The target is an NLP/P60 family protein from Mycobacteriaceae.

Target sequence: MTAASHRLIKASPDGEPAAASRYHTRARFLTADVAPERGMQIRTILVARSITADFPQIHEMGGVRPDPLPWHPLGLAVDVMIPNPGSDEGIALGNAIVAYVMQNANRFGIQDAIWRGVYYTPNGAQASRLGHYDHVHVTTTGGGYPNGSEVYLR

Starting minibinder sequence: DDDADIDRIMRPLIRQLRRRMRRRGEGSPARERRYVRVFRRVLRRDPRLRRALAALARRYPDDDDFWELPALFFVRFYEIYLRTGRIIPFGQ

The predicted pose of the binder on its target:
């Protein structure tokens, strides 16, 4: 169960809504930034770019990597590294990122997230032994690998 | 073969599913069969996921702590199927 208050983070005082049509040249484009995108699927790229656009405190993300589980290797998961993750500010930031991805779960294609021993889905949360005390793990439904024609919008 | 790989993956997933159903007071053969049908359809439709999990099932056949997270993911796939009627392919 999500207890966090949800707020939309505005891009700028005079920015256009994040749902701007791909037919409008004034739409806010999301470009590559912090996350290592090689091997990521399109929904994973979308969520990674969206997090760095809305949470400028995030300076490190993990993407495709060797893992006994296949989700990171297949480009379905991103690790959002939280600065000072044990501090009050770090905990609040991780909580805000979880809330953000769940609030936008349809747009991002969110399967789940893991943060501070809690397993989150858009349908609720449950305690787990999954750890994740220094980063927020986000899993997406993937959507296939990019072919270069994709446009990522706020 | 593909069915053998699927069966190998399904064994630890079913153990985790049964543990979850017991904790929730929801155990029934009919409910288990519905989950199993969806889990197998996911594995049939995504050969990359199937091959990766088959290798892990050969390496960790009885490690229930390891399979806790994959089982949660497959329960999530079932929930999406109930809501939408769709099996969401991975690796597309």
């Amino acid at each position: 169960m999500t207890a966090a208050s949800h707020r939309l983070i505005k891009a700028s005082p005079d920015g256009e809504p994040a749902a701007a049509s791909r037919y409008h040249t004034r739409a806010r484009f999301l470009t590559a930034d912090v996350a290592p995108e090689r091997g990521m699927q399109i929904r994973t790229i979308l969520v990674a770019r969206s997090i760095t656009a809305d949470f400028p405190q995030i300076h490190e993300m993990g993407g495709v990597r060797p893992d006994p589980l296949p989700w990171h290797p297949l480009g379905l998961a991103v690790d959002v590294m939280i600065p000072n993750p044990g501090s009050d500010e770090g905990i609040a930031l991780g909580n805000a990122i979880v809330a953000y991805v769940m609030q936008n779960a349809n747009r991002f294609g969110i399967q789940d997230a893991i943060w501070r021993g809690v397993y989150y889905t858009p349908n609720g949360a449950q305690a787990s032994r999954l750890g994740h005390y220094d980063h927020v793990h986000v899993t997406t439904t993937g959507g296939g690998y990019p072919n270069g024609s994709e446009v990522y919008l706020r | 073969d593909d069915d053998a790989d699927i069966d190998r993956i399904m064994r630890p997933l079913i153990r985790q599913l049964r543990r979850r159903m017991r904790r929730r007071g929801e155990g029934s053969p009919a409910r288990e069969r519905r989950y199993v049908r969806v889990f197998r359809r996911v594995l049939r439709r995504d050969p990359r996921l199937r091959r990766a999990l088959a290798a892990l099932a050969r390496r960790y056949p009885d490690d229930d702590d390891f399979w806790e997270l994959p089982a949660l993911f497959f329960v999530r796939f079932y929930e999406i199927y109930l809501r939408t009627g769709r099996i969401i392919p991975f690796g597309q």

All structures and binding effects described here were inferred by computation, and none was measured.

## Step 1: Q92S

Changing the binder's C-terminal residue with Q92S left predicted affinity about the same. Q92 had made a backbone-to-backbone hydrogen bond with target G144, while serine kept no consistent contact. A bond at the tip of a loop may be too easily broken to contribute much. The mutation was not kept.

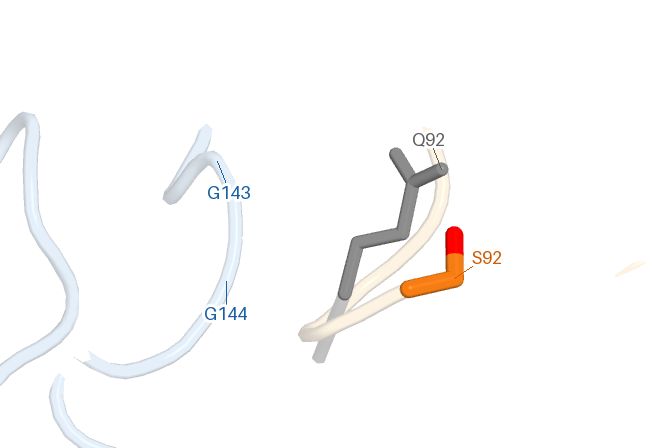
Q92S near target G143 and G144, with the old side chain in gray, the new one in orange and the target residues in blue. Each close-up shows one of several predicted models, with close polar atoms joined by dashes; a bond that most other predictions lack is treated as absent in the text.

## Step 2: A52G

A52G, in the binder's third helix, gave a poorer predicted binder. The alanine methyl group had rested against target P70, and with glycine the model could no longer place the binder reliably. Glycine removes that small nonpolar contact and also tends to loosen helices, so either effect could have been responsible.

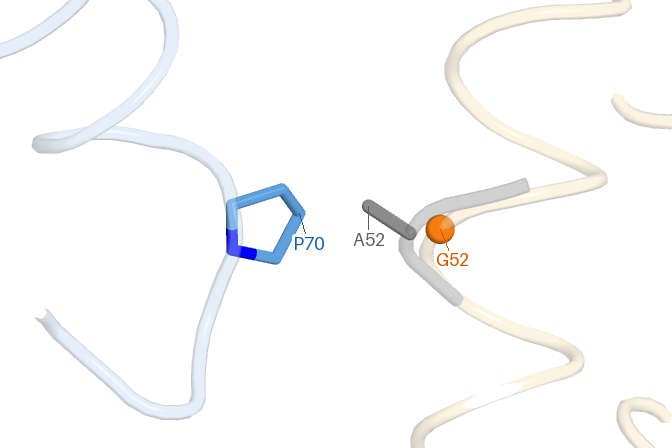
The A52G mutation beside target P70.

## Step 3: R20K

In the first helix, R20K had an essentially neutral predicted effect. Arginine only grazed target Q126, and lysine did the same. Both are long, flexible and positively charged, which probably made them interchangeable at this edge of the interface. The binder kept R20.

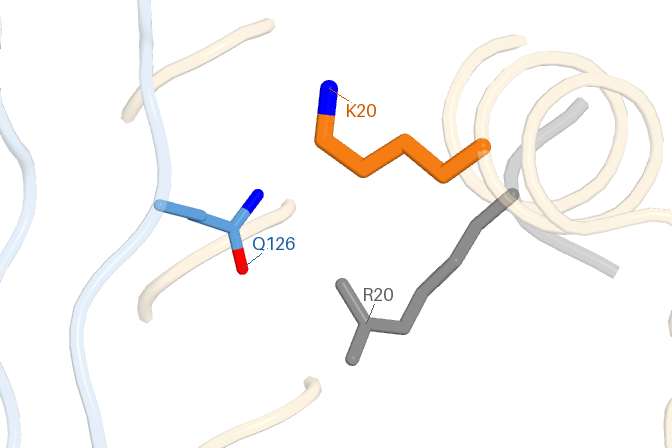
A close view of R20K with target Q126.

## Step 4: P70L

Predicted affinity fell with P70L, in the binder's fourth helix. Binder P70 had sat against target L69, whereas the leucine variant had no dependable binding position. Leucine is nonpolar and usually suits a helix better than proline does, but here the compact ring may have fitted the available space or set a useful backbone shape.

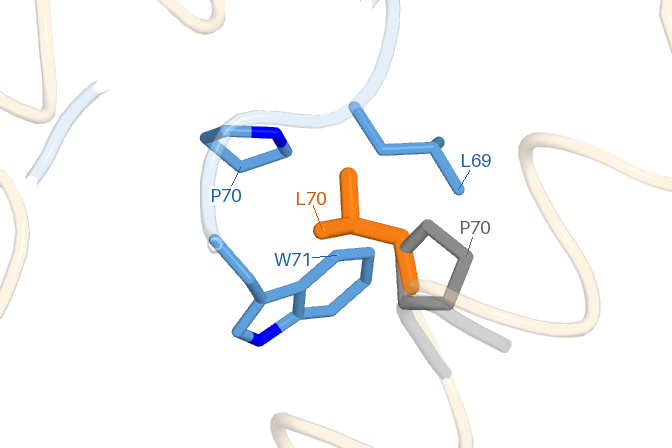
Binder mutation P70L alongside target L69, P70 and W71.

## Step 5: E68R

The charge reversal E68R, also in the fourth helix, was expected to reduce affinity. E68 had formed a salt bridge with target R129, and the modelled complex became uncertain after the swap. The likely reason was that attraction gave way to repulsion, near a target arginine that already had binder R19 close by.

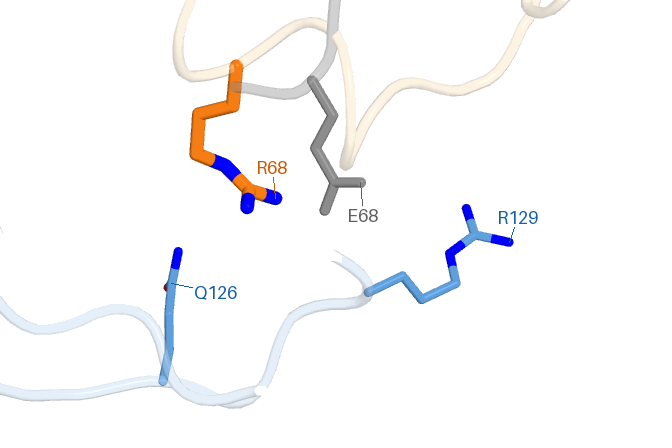
E68R shown with target Q126 and R129.

## Step 6: P70Y

With P70Y, the design was less likely to bind, by the model. No convincing arrangement emerged to replace the one in which binder P70 touched target L69. Tyrosine is much larger than proline, so crowding was plausible, although losing proline's backbone constraint could explain both this result and the leucine one.

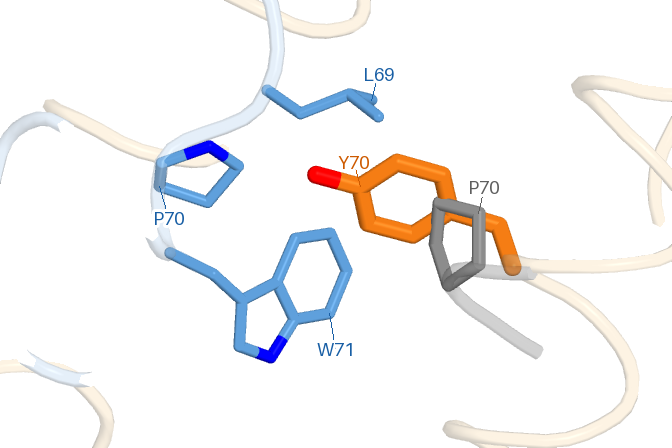
Target L69, P70 and W71 around the binder's P70Y mutation.

## Step 7: R20Y

R20Y put an aromatic ring in the first helix, and the predicted effect was negative. The model was unsure where this variant sat, a result that the faint contact between R20 and target Q126 did little to explain. Since lysine had been tolerated, positive charge or flexibility may have mattered here.

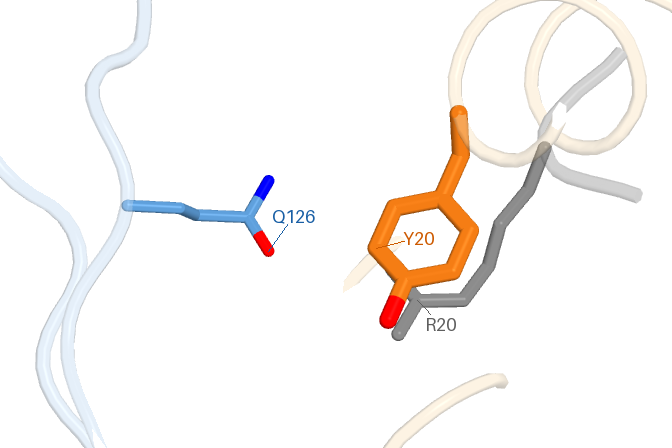
The R20Y site next to target Q126.

## Step 8: P70V

P70V lowered predicted affinity as well. Valine is close to proline in size and might have preserved the contact with target L69, yet the variant could not be positioned with confidence. With leucine, tyrosine and valine all falling short, proline's particular ring shape or backbone geometry looked a better explanation than size alone.

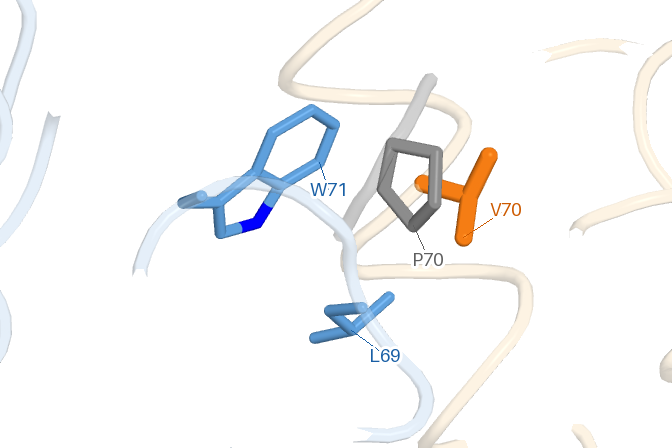
Binder mutation P70V with target L69 and W71.

## Step 9: E68Q

The conservative mutation E68Q made a poorer predicted binder. Glutamine has nearly the shape of glutamate but lacks the charge for a salt bridge with target R129, and the binding arrangement became unclear. Together with E68R, this suggested that the negative charge itself was useful, and that simply avoiding repulsion was not enough.

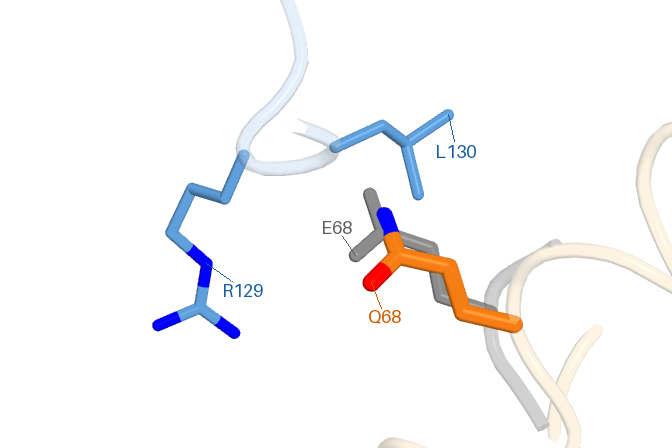
E68Q in close-up with target R129 and L130.

## Step 10: L69D

L69D, in the binder's fourth helix, was expected to reduce affinity. The leucine had nestled among target L69, I114, Y119 and L130, and the aspartate variant yielded no trustworthy complex. Aspartate is shorter and charged. Burying it in that hydrophobic patch would probably strip away its water without supplying an opposite charge in return.

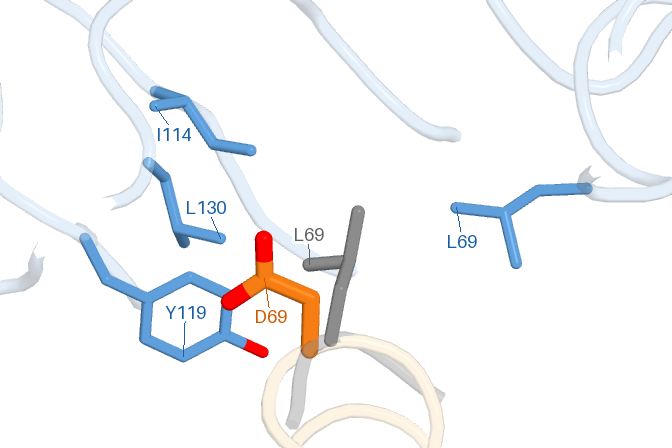
Binder mutation L69D, laid onto the earlier design's pose, among target L69, I114, Y119 and L130.

## Step 11: R76T

Farther along the fourth helix, R76T had a negative predicted effect. R76 had hydrogen-bonded to the backbone of target Q111 and lain against Q111, T121 and P122. With threonine, the binder's placement was in doubt. Such a short, branched side chain probably could neither reach the target backbone nor cover the same surface.

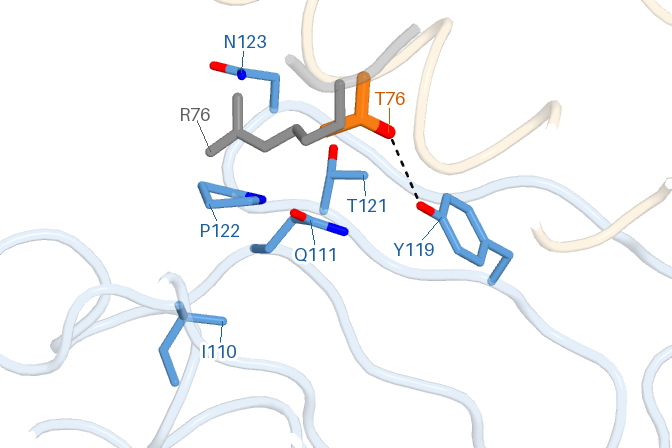
R76T with target I110, Q111, Y119, T121, P122 and N123.

## Step 12: R76E

Predicted affinity also fell with R76E, and the model found no clear way to seat the variant. Glutamate is longer than threonine, but it cannot donate a hydrogen bond to the backbone of target Q111 as arginine had. Both replacements pointed to a need for reach combined with a donor group. The starting sequence remained the best design so far.

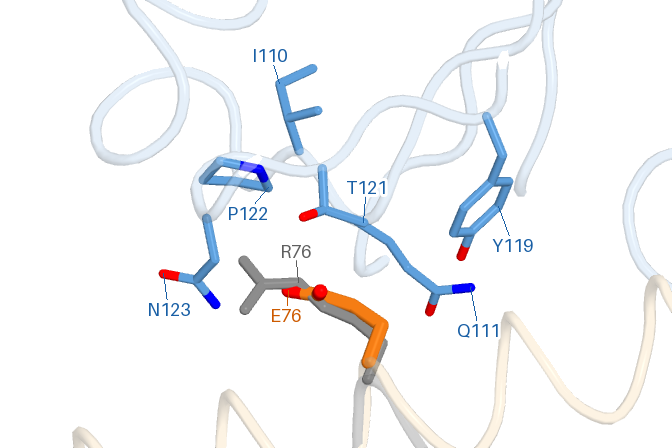
R76E facing target residues that include I110, Q111, T121 and P122.

## Step 13: F77Q

Predicted affinity rose with F77Q, in the fourth helix. Phenylalanine had leaned against target Q111, and glutamine formed a hydrogen bond with it instead. An amide was plausibly a better partner for this polar residue than a nonpolar ring.

Other contacts shifted too. Binder E68 gained a hydrogen bond to the backbone of target R129 and packed against R129 and L130, while binder F73 lost touch with target D112 and Y119. The benefit may therefore have come partly from a resettling of the helix. The F77Q variant became the best design so far.

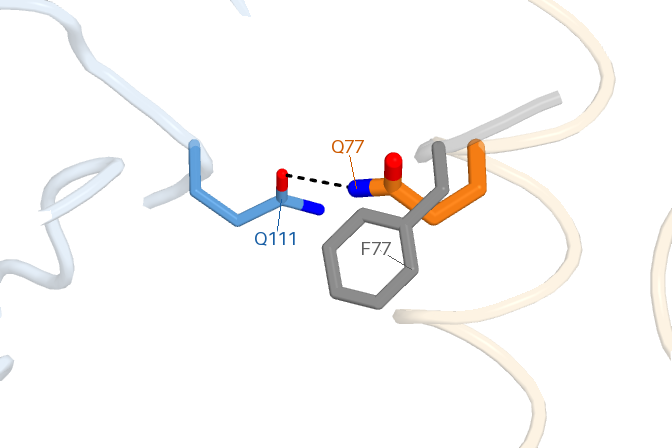
The F77Q mutation beside target Q111.

## Step 14: I80T

Adding I80T, also in the fourth helix, gave a better predicted binder. Neither isoleucine nor threonine made a lasting contact with the target, so direct interactions did not explain the result.

The new contacts appeared in the binder's C-terminal loop. P89 settled against target T141, G91 made a backbone-to-backbone hydrogen bond with T141, and the Q92 backbone bonded to target Q41. A smaller, more polar residue at position 80 may have let this loop lie differently. F77Q/I80T was carried forward.

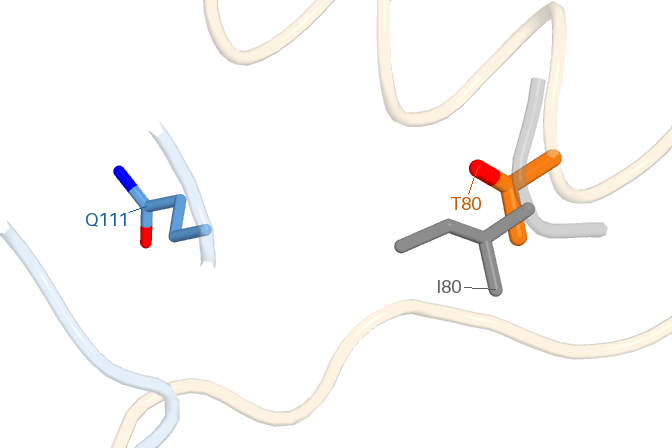
The I80T site shown with target Q111.

## Step 15: F90Y

F90Y, in the C-terminal loop, made the design far less likely to bind, by the model. In the best design so far, F90 fitted against target P70, W71, L74 and L76, but the tyrosine variant had no well-defined place on the target. Tyrosine adds only a hydroxyl group. This largely nonpolar site probably lacked either the room or a hydrogen-bond partner for it, and F90 stayed.

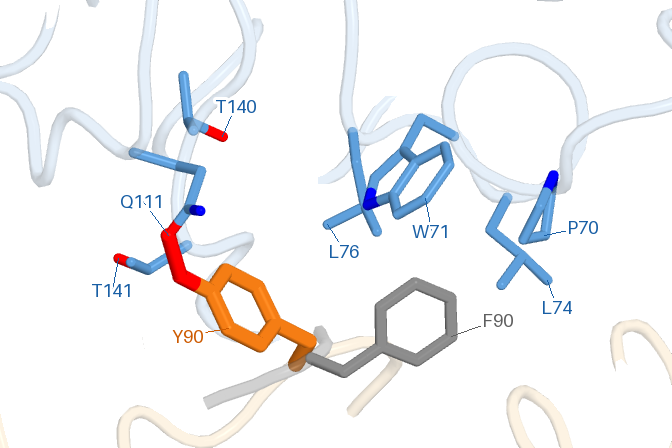
F90Y amid target P70, W71, L74, L76, Q111, T140 and T141.

## Step 16: P89I

One residue earlier in the loop, P89I caused a large fall in predicted affinity. Proline had rested on target T141, which isoleucine only brushed. Binder F90 lost its contacts with target P70 and L74, and binder L69 lost its contact with target W71.

Binder I88 and F90 now touched target T141, and binder L49 reached target W71, but these gains evidently did not compensate. The rigid proline may have held the loop so that F90 pointed into its hydrophobic site. P89 was retained.

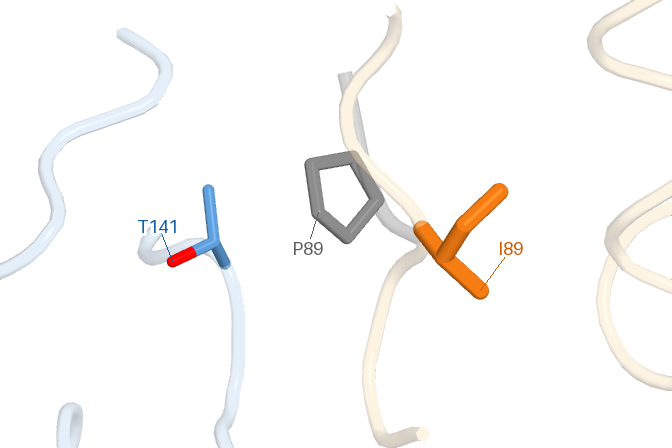
A close view of P89I and target T141.

## Step 17: F66L

F66L, in the fourth helix, was expected to enhance affinity greatly. Leucine touched target P68 and L69, just as phenylalanine had, so the contact partners alone did not account for the gain. A smaller, nonaromatic side chain may have fitted this surface more comfortably while keeping it covered. The mutation was kept.

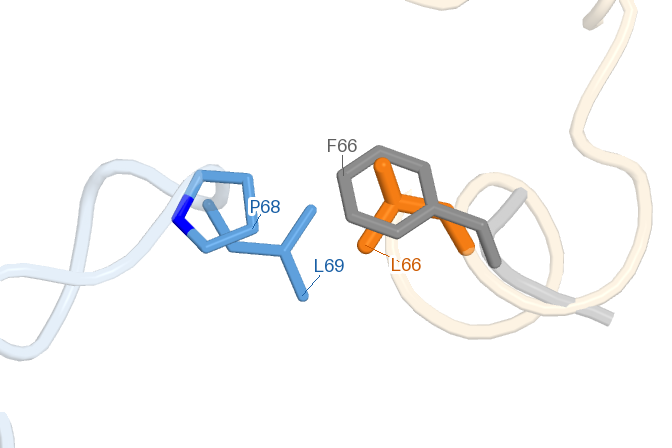
F66L against target P68 and L69.

## The resulting design

The best design overall carried F66L/F77Q/I80T. It was a far better predicted binder than the start, and its interface was modelled with confidence.

Final sequence: DDDADIDRIMRPLIRQLRRRMRRRGEGSPARERRYVRVFRRVLRRDPRLRRALAALARRYPDDDDLWELPALFFVRQYETYLRTGRIIPFGQ

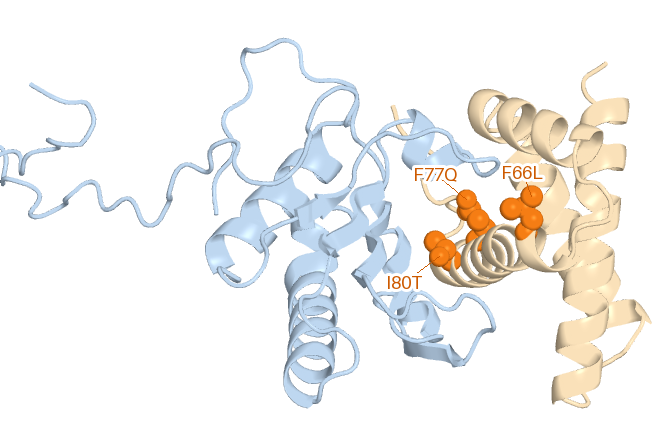
The whole final complex, with the target in pale blue, the binder in pale orange and the side chains that differ from the start as orange spheres.

## What this target wants from a binder

The predictions favored a hydrophobic center built from closely fitting side chains. In the final model, binder L69 lay against target L69, W71, I114, Y119 and L130. Nearby, leucine was strongly preferred to phenylalanine at binder position 66, proline to every replacement tried at 70, and alanine to glycine at 52. Binder L56, Y60, L72 and F73 added packing, though none was varied.

Around that center, the predictions favored matched polar groups. Target R129 was met by the acidic binder residues D65 and E68, and the long side chain of binder R76 donated hydrogen bonds to the backbone of target I110 and Q111. Glutamine at binder position 77 and threonine at 80 did better than the nonpolar residues they replaced, although neither held a steady target contact in the final model. Binder position 20 accepted arginine or lysine, with R20 ultimately hydrogen-bonding to target Q126.

In the binder's C-terminal loop, the favored arrangement had P89 and G91 against target T141, and F90 on the patch formed by target P70, W71, L74 and L76. P89I and F90Y brought the largest predicted losses. The predictions also argued against putting a charge at binder position 69, removing the negative charge at 68, shortening R76, replacing the proline at 70 or placing tyrosine at 20.